Researcher: The target is a Stage 0 sporulation protein A homolog from Desulfosporosinus, and the binder is an 83-residue minibinder.

Target sequence: MPSELILVVDDNAGIRGLLKEVLESKGYKVEIAQNGKEAIEKFHKCVPSVVLLDSRMPGMNGVKVAEILKAVSPELPIIMISSYSEQRDIKIAQEKGFVSYSLTKPFDINEINKLLHTFLFHEVD

Starting binder sequence: MEELYRQLRPVFGSRREQEALAAFVIFKFVEEGATPDEARRAIIRHLRREYPRFARLSDEEADRYARILVRLAQEYLEEMRRQ

The two are predicted to dock like this:
Amino acid sequence: MPSELILVVDDNAGIRGLLKEVLESKGYKVEIAQNGKEAIEKFHKCVPSVVLLDSRMPGMNGVKVAEILKAVSPELPIIMISSYSEQRDIKIAQEKGFVSYSLTKPFDINEINKLLHTFLFHEVD
Amino acid sequence: MEELYRQLRPVFGSRREQEALAAFVIFKFVEEGATPDEARRAIIRHLRREYPRFARLSDEEADRYARILVRLAQEYLEEMRRQ
Repeated sequence: MPSELILVVDDNAGIRGLLKEVLESKGYKVEIAQNGKEAIEKFHKCVPSVVLLDSRMPGMNGVKVAEILKAVSPELPIIMISSYSEQRDIKIAQEKGFVSYSLTKPFDINEINKLLHTFLFHEVD
Repeated sequence: MEELYRQLRPVFGSRREQEALAAFVIFKFVEEGATPDEARRAIIRHLRREYPRFARLSDEEADRYARILVRLAQEYLEEMRRQ
């Protein structure tokens, strides 16, 4: 699936850099954003196939970002990355359809790669 | 909403791009508390910076497309409130 675009939204520069490097090495195109405002602004610029979205970001609730994106693009896969303390709120967001899947920090890079392959295989169709 | 999307097609070639621009305007309303006029100006500034075809439009044409995007976002907000 070369040229599929992943939008990575995380306020931690180390995590953004790691995910960009790893995912690009697998053939994906990657755009990064460090907060929800930047994510929304880049979303219309890059038009991603999947969004990896940190639930805890300064100044904005990741669940609210997911709600807005799903309102305009109901089929867009949104994978939330969260802490254990946020799991209850993320489960509620999943039940409402705003979140496609959730991962708990710390996450396994190989797990993310497998997960993206699964969603993009289904979404490309 | 389909008529509004049709009107955007001459400048924004894909439905996904059009949906993403609607999300930008929704964000201005929901998170920034923008009035429709403030949101319209914000989307014009953003599009002139990010879209070469939009940057070449006259001020009148740019304003027309921005008003369509604002209306589209308002229709999404109406849908969200009904749920």

What is the site like?

Modeller: It is mostly helical. One stretch of the target presents Lys37, Ile40, Glu41, Phe43, His44 and Lys45, another presents Ile68, Ala71 and Val72, and loops add Val47, Pro48 and Met60. All structures and binding outcomes here are computed predictions, not assay results.

Researcher: The first step changes Glu50 to Asp in the binder's third helix. True or false: it binds less tightly than the starting design.

Modeller: False; predicted binding is roughly equal. Glu50 forms a salt bridge with target Lys45, while the shorter Asp keeps the charge but only grazes that lysine. Losing the bridge seems to cost little, and the starting design stays.

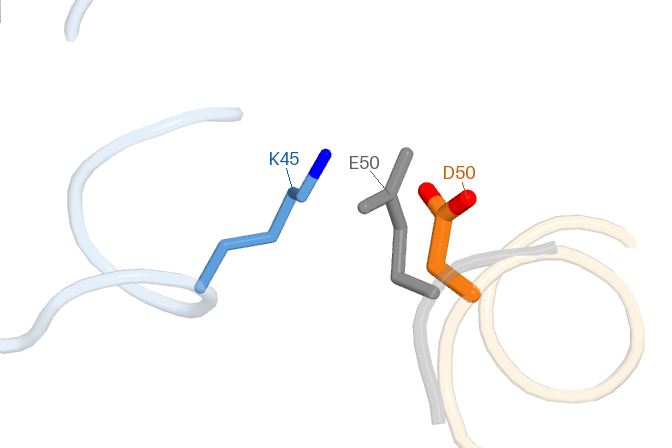
Glu50 to Asp beside target Lys45, with the old side chain gray, the new one orange and target residues blue. Here and below, any dashes link polar atoms that lie close in one sampled model; the text goes by what most predictions agree on, which may be fewer bonds.

Researcher: Compared with the starting design, does Phe24 to Arg together with His46 to Tyr improve binding?

Modeller: No, predicted binding declines. Phe24, in the binder's second helix, rests against target Glu41, and His46, in the third, packs and hydrogen-bonds with target His44. The variant has no reliable modelled placement, and this step cannot apportion blame between the substitutions.

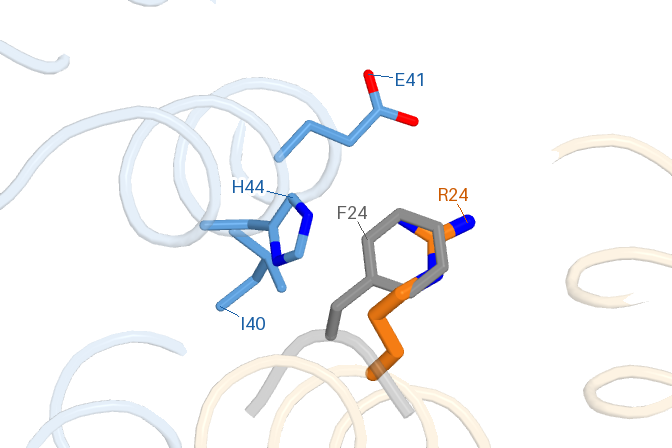
Phe24 to Arg near target Ile40, Glu41 and His44.

Researcher: Can Ala20 to Glu, in the second helix, be regarded as beneficial?

Modeller: No, it is predicted to be strongly detrimental. The alanine's methyl group nestles against target Phe43 and His44. Where Glu would sit is uncertain, but a longer, charged side chain probably fits poorly in so close a contact.

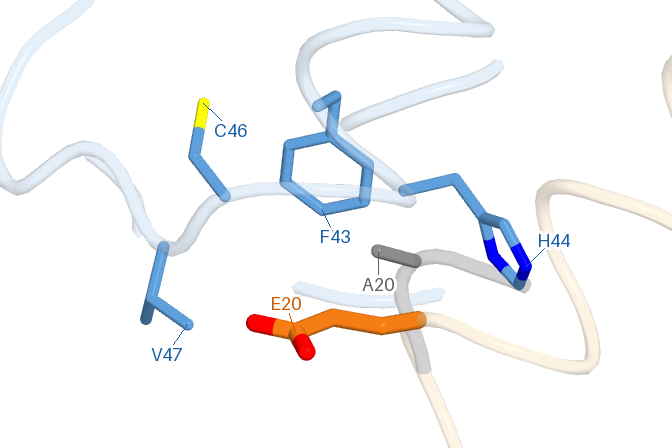
Ala20 to Glu near target Phe43, His44, Cys46 and Val47.

Researcher: Does Ala20 to Ser strengthen the binder's hold?

Modeller: No, predicted binding gets weaker, with no dependable bound arrangement. Serine is only a little larger than alanine, but its hydroxyl may be costly to bury against target Phe43 and His44. Together with the larger loss for Glu, this suggests a small, nonpolar position.

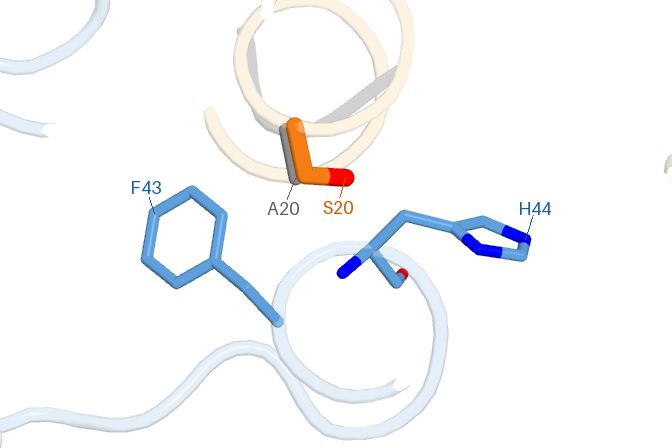
Ala20 to Ser beside target Phe43 and His44.

Researcher: Is binding lost with Tyr76 to Trp, in the fifth helix?

Modeller: Yes, predicted binding declines sharply. Tyr76 lies against target Ala71 and Val72. The variant cannot be placed with confidence, so it is only an inference that the bulkier indole does not fit, or that the tyrosine hydroxyl is missed.

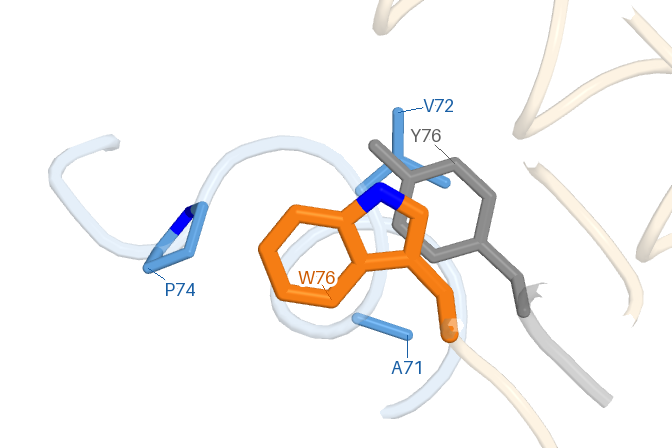
Tyr76 to Trp near target Ala71, Val72 and Pro74.

Researcher: True or false: with Leu21 to Lys, in the second helix, the binder holds less tightly.

Modeller: True, it is predicted to bind less tightly. Leu21 offers a nonpolar surface to target His44. The lysine's contacts are unresolved, but a flexible, charged side chain may cover that ring less well.

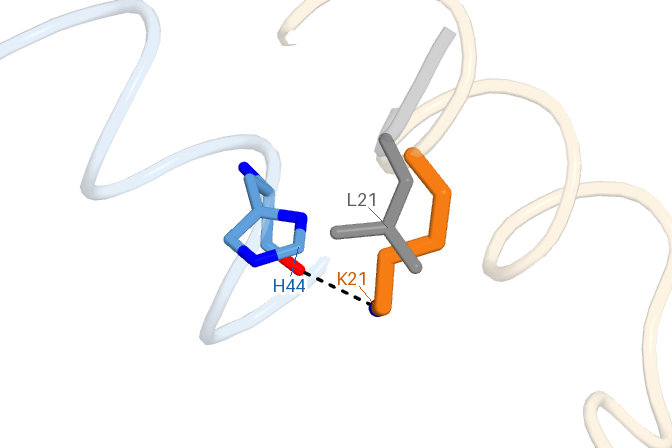
Leu21 to Lys beside target His44.

Researcher: Against the best design so far, does Arg16 to Ser improve binding?

Modeller: No, computed binding declines. From the second helix, Arg16 lies along target Val47 and hydrogen-bonds to the backbone of target Pro48. No trustworthy complex emerges for serine, which is probably too short to do both jobs.

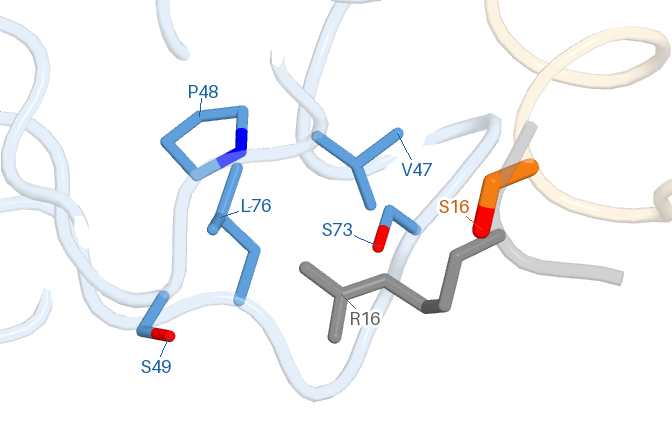
Arg16 to Ser near target Val47, Pro48 and Ser49.

Researcher: Is Phe24 to Arg on its own beneficial for engaging the target?

Modeller: No, it is predicted to be detrimental, even with binder His46 intact. Phe24's neighbour on the target, Glu41, could in principle pair with arginine, but the bound geometry becomes uncertain. The ring's packing may matter more than an opposite charge.

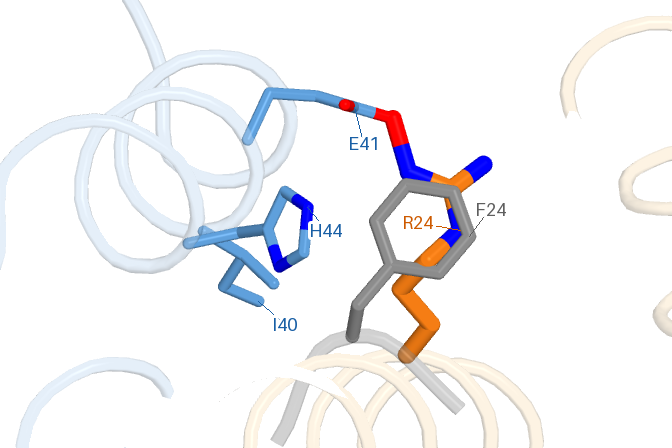
Phe24 to Arg with target Ile40, Glu41 and His44.

Researcher: Does Arg16 to Leu strengthen binding?

Modeller: No, modelled binding weakens, and the new contacts cannot be assigned. Leucine could pack against target Val47, but like serine it probably cannot replace arginine's long-reaching hydrogen bond to the Pro48 backbone. The starting design remains the best design so far.

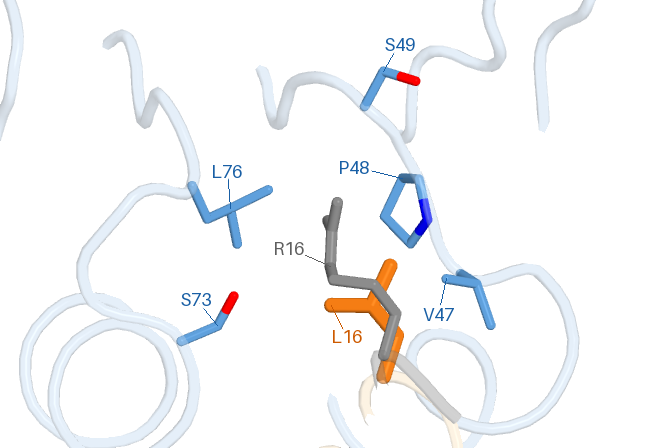
Arg16 to Leu near target Val47, Pro48 and Ser49.

Researcher: Is binding lost with Gly13 to Pro plus Glu17 to Lys?

Modeller: No, the prediction is a gain, and both carry forward. Binder position 13, in a loop, has no steady target contact before or after. In the second helix, Glu17 brushes target Val47, whereas Lys17 brushes target His44 and Lys45. Elsewhere, binder Phe24 gains packing with target Ile40, binder Phe27 with target Gly36, and binder Glu50 with target Lys45. Proline may stiffen the loop, or lysine may suit the local surface better, but neither can be credited alone.

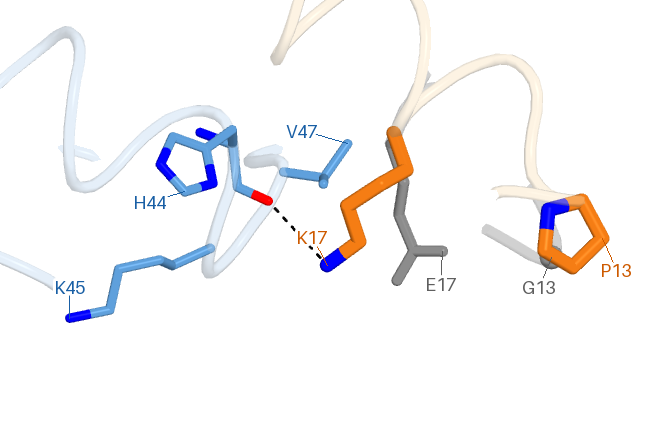
Glu17 to Lys and Gly13 to Pro, with target His44, Lys45 and Val47.

Researcher: True or false: Phe27 to Tyr, in the second helix, binds less tightly than the best design so far.

Modeller: True, predicted binding is weaker. Both rings contact target Gly36, Lys37, Ile40 and Ile68. Tyrosine adds a hydrogen bond to the Lys37 backbone, and binder Arg16 regains its bond to target Pro48, so the contacts do not explain the decline. Stripping water from the hydroxyl may cost more than the bond repays.

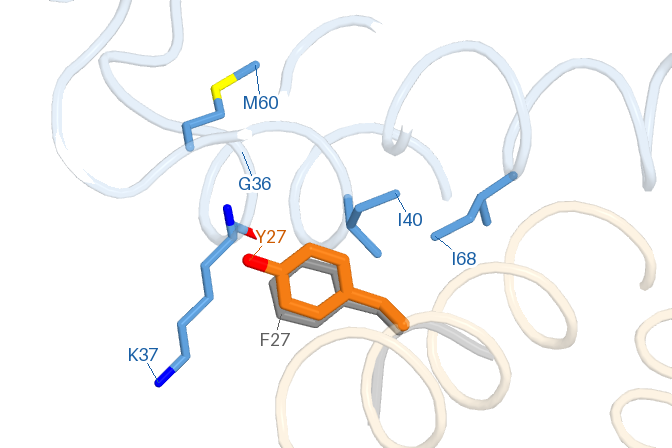
Phe27 to Tyr among target Gly36, Lys37, Ile40, Met60 and Ile68.

Researcher: Compared with the best design so far, does His46 to Thr improve binding?

Modeller: Yes, predicted binding improves, and Thr46 is kept. His46 packs and hydrogen-bonds with target His44, which threonine hardly reaches. Meanwhile binder Lys17 gains a hydrogen bond to the backbone of target Lys45 and packing with target Val47. The smaller residue may let the binder settle more favorably.

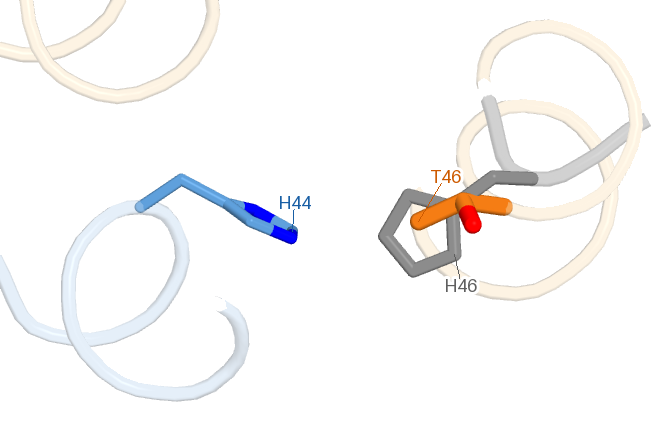
His46 to Thr beside target His44.

Researcher: Can Arg45 to Glu, in the binder's third helix, be counted as beneficial?

Modeller: No, it is predicted to be inconsequential. Neither side chain keeps in contact with the target, which probably explains why reversing the charge matters so little. Arg45 stays.

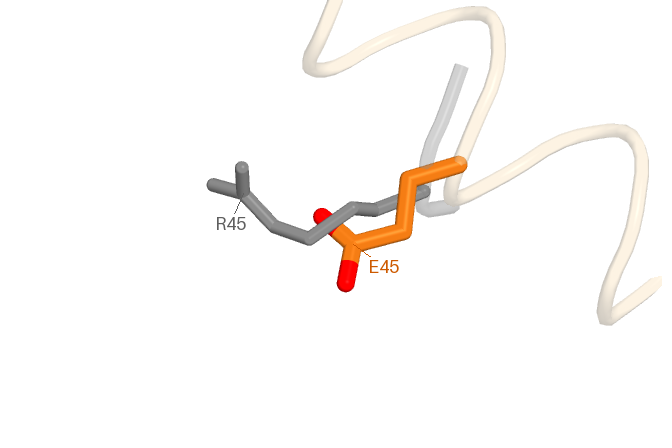
Arg45 to Glu, with no target residue close enough to draw.

Researcher: Does Glu50 to Asp strengthen the hold of the best design so far?

Modeller: Yes, it strengthens predicted binding and carries forward. Glu50 packs against target Lys45 and forms a salt bridge with it; Asp50 gives up the bridge but packs against both target His44 and Lys45. The same substitution is neutral in the starting design, so its value seems to depend on the intervening changes, perhaps Thr46 a helical turn away.

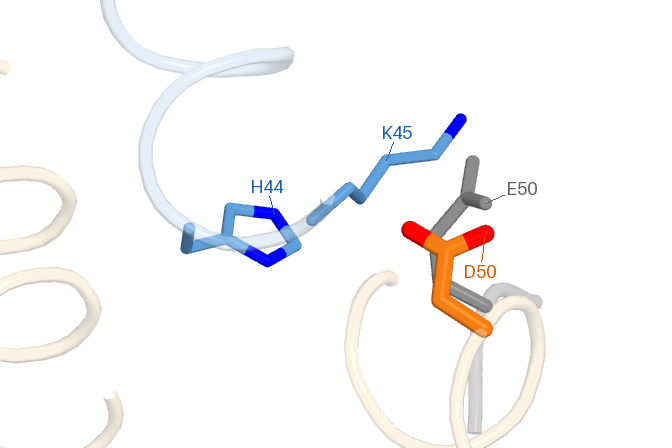
Glu50 to Asp beside target His44 and Lys45.

Researcher: Is binding lost with Phe24 to Tyr?

Modeller: No, it is preserved in the prediction. Tyrosine keeps the contacts with target Ile40 and Glu41 and reaches target His44, while binder Asp50 loses its packing there. These changes may offset each other. Phe24 stays, though the position appears to accept another aromatic ring more readily than arginine.

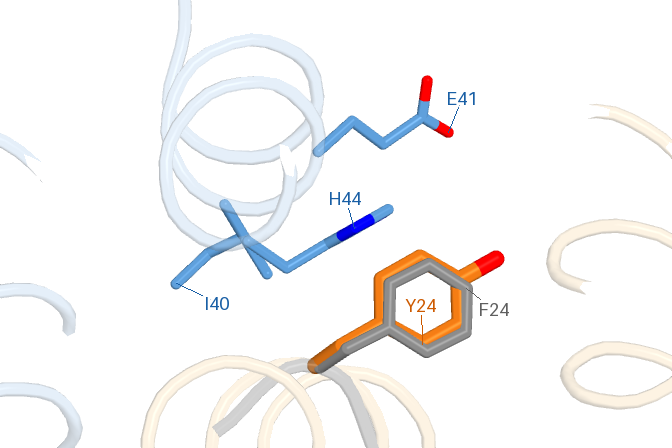
Phe24 to Tyr near target Ile40, Glu41 and His44.

Researcher: True or false: the Phe27 to His variant binds less tightly.

Modeller: True, it is expected to bind less tightly. Phe27 spans target Gly36, Lys37, Ile40, Met60 and Ile68. Histidine loses Gly36 and Met60, and binder Asp50 slips off target His44. Since both histidine and tyrosine fall short, this patch seems to prefer a wholly nonpolar ring.

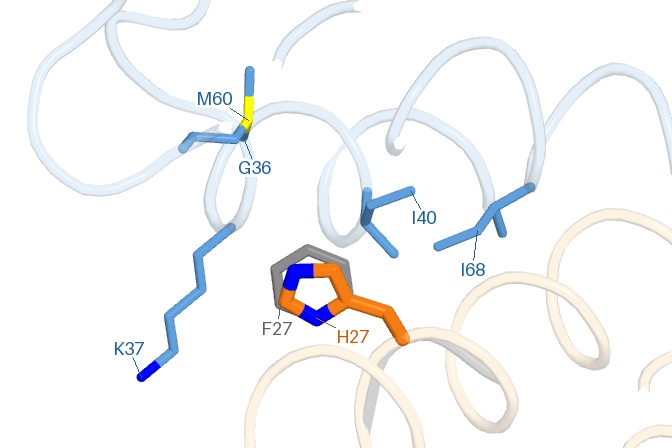
Phe27 to His among target Gly36, Lys37, Ile40, Met60 and Ile68.

Researcher: Relative to the best design so far, does Glu19 to Thr, in the second helix, improve binding?

Modeller: No, computed binding declines. Both residues sit against target Val72, so the contacts offer no explanation. One possibility is that threonine, which branches close to the backbone, supports this part of the helix less well.

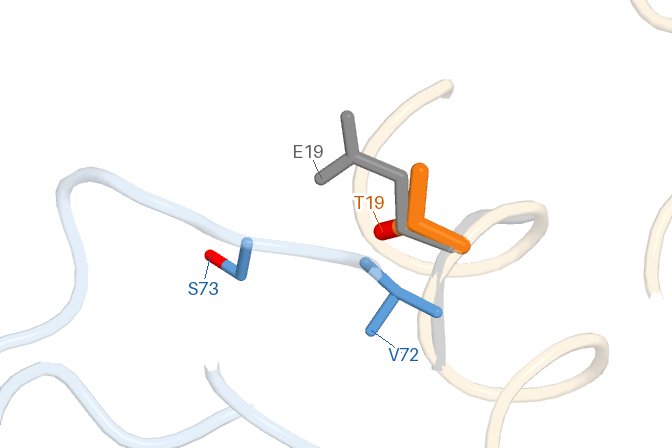
Glu19 to Thr near target Val72 and Ser73.

Researcher: Can Thr46 to Tyr combined with Asp50 to Gln be regarded as beneficial?

Modeller: No, the pair is predicted to be highly detrimental. Thr46 skims target His44, and Asp50 rests against target His44 and Lys45; the variant has no reliable binding geometry. Larger side chains may crowd this spot, and Gln removes a negative charge near the lysine, but the effects cannot be separated.

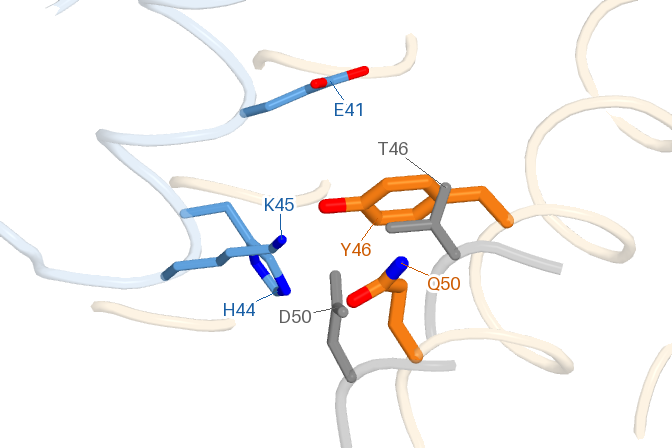
Thr46 to Tyr and Asp50 to Gln near target Glu41, His44 and Lys45.

Researcher: Does Lys28 to Leu, in the second helix, strengthen binding?

Modeller: No, predicted binding stays roughly where it is. Lys28 sits near the like charge of target Lys37. Leucine removes that pairing and makes no lasting target contact, while binder Glu32 gains a salt bridge with Lys37. Water may screen these charges enough to blunt the benefit. Lys28 stays.

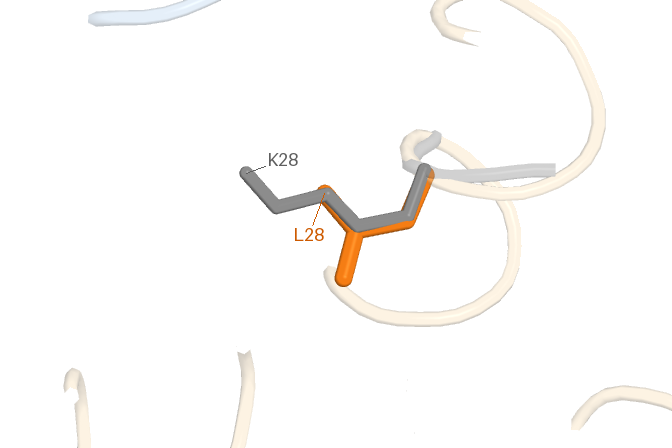
Lys28 to Leu, with no target residue near enough to show.

Researcher: Which design is best overall?

Modeller: The one carrying Gly13 to Pro, Glu17 to Lys, His46 to Thr and Glu50 to Asp. It is predicted to bind far better than the start, with a confidently modelled interface.

Final binder sequence: MEELYRQLRPVFPSRRKQEALAAFVIFKFVEEGATPDEARRAIIRTLRRDYPRFARLSDEEADRYARILVRLAQEYLEEMRRQ

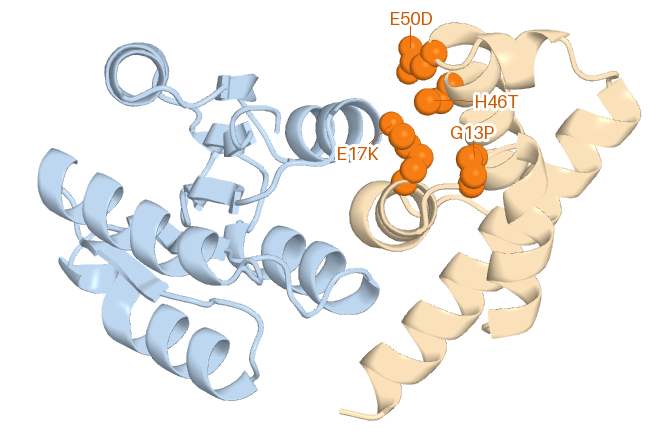
The final complex, with the target pale blue, the binder pale orange and side chains that differ from the start as orange spheres.

Researcher: What does this target want from a binder?

Modeller: The predictions favor an interface carried by the binder's second helix. That means a long hydrogen-bond donor, Arg16, for the target's Pro48 backbone; small, nonpolar Ala20 against target Phe43 and His44; and hydrophobic Leu21 beside it. They favor an aromatic ring at binder position 24 over target Ile40 and Glu41, and Phe27 on the patch around target Ile40, Met60 and Ile68. Binder Glu19 and, from the fifth helix, Tyr76 are worth keeping against target Val72.

Around target His44 and Lys45, they favor compact Thr46 and Asp50 on the binder, along with Lys17, whose benefit is seen only together with Pro13. In the final model, Lys17 hydrogen-bonds to the backbone of those target residues. Binder Tyr51 also bonds to target His44, and binder Arg49 pairs with target Glu41, though no substitution probes either.

The predictions argue against polar or charged replacements at binder positions 20, 21 and 27, shorter residues at 16, Thr at 19, Arg at 24, Trp at 76, and enlarging 46 and 50 together. Close fit appears to count for more here than an added hydrogen bond or salt bridge.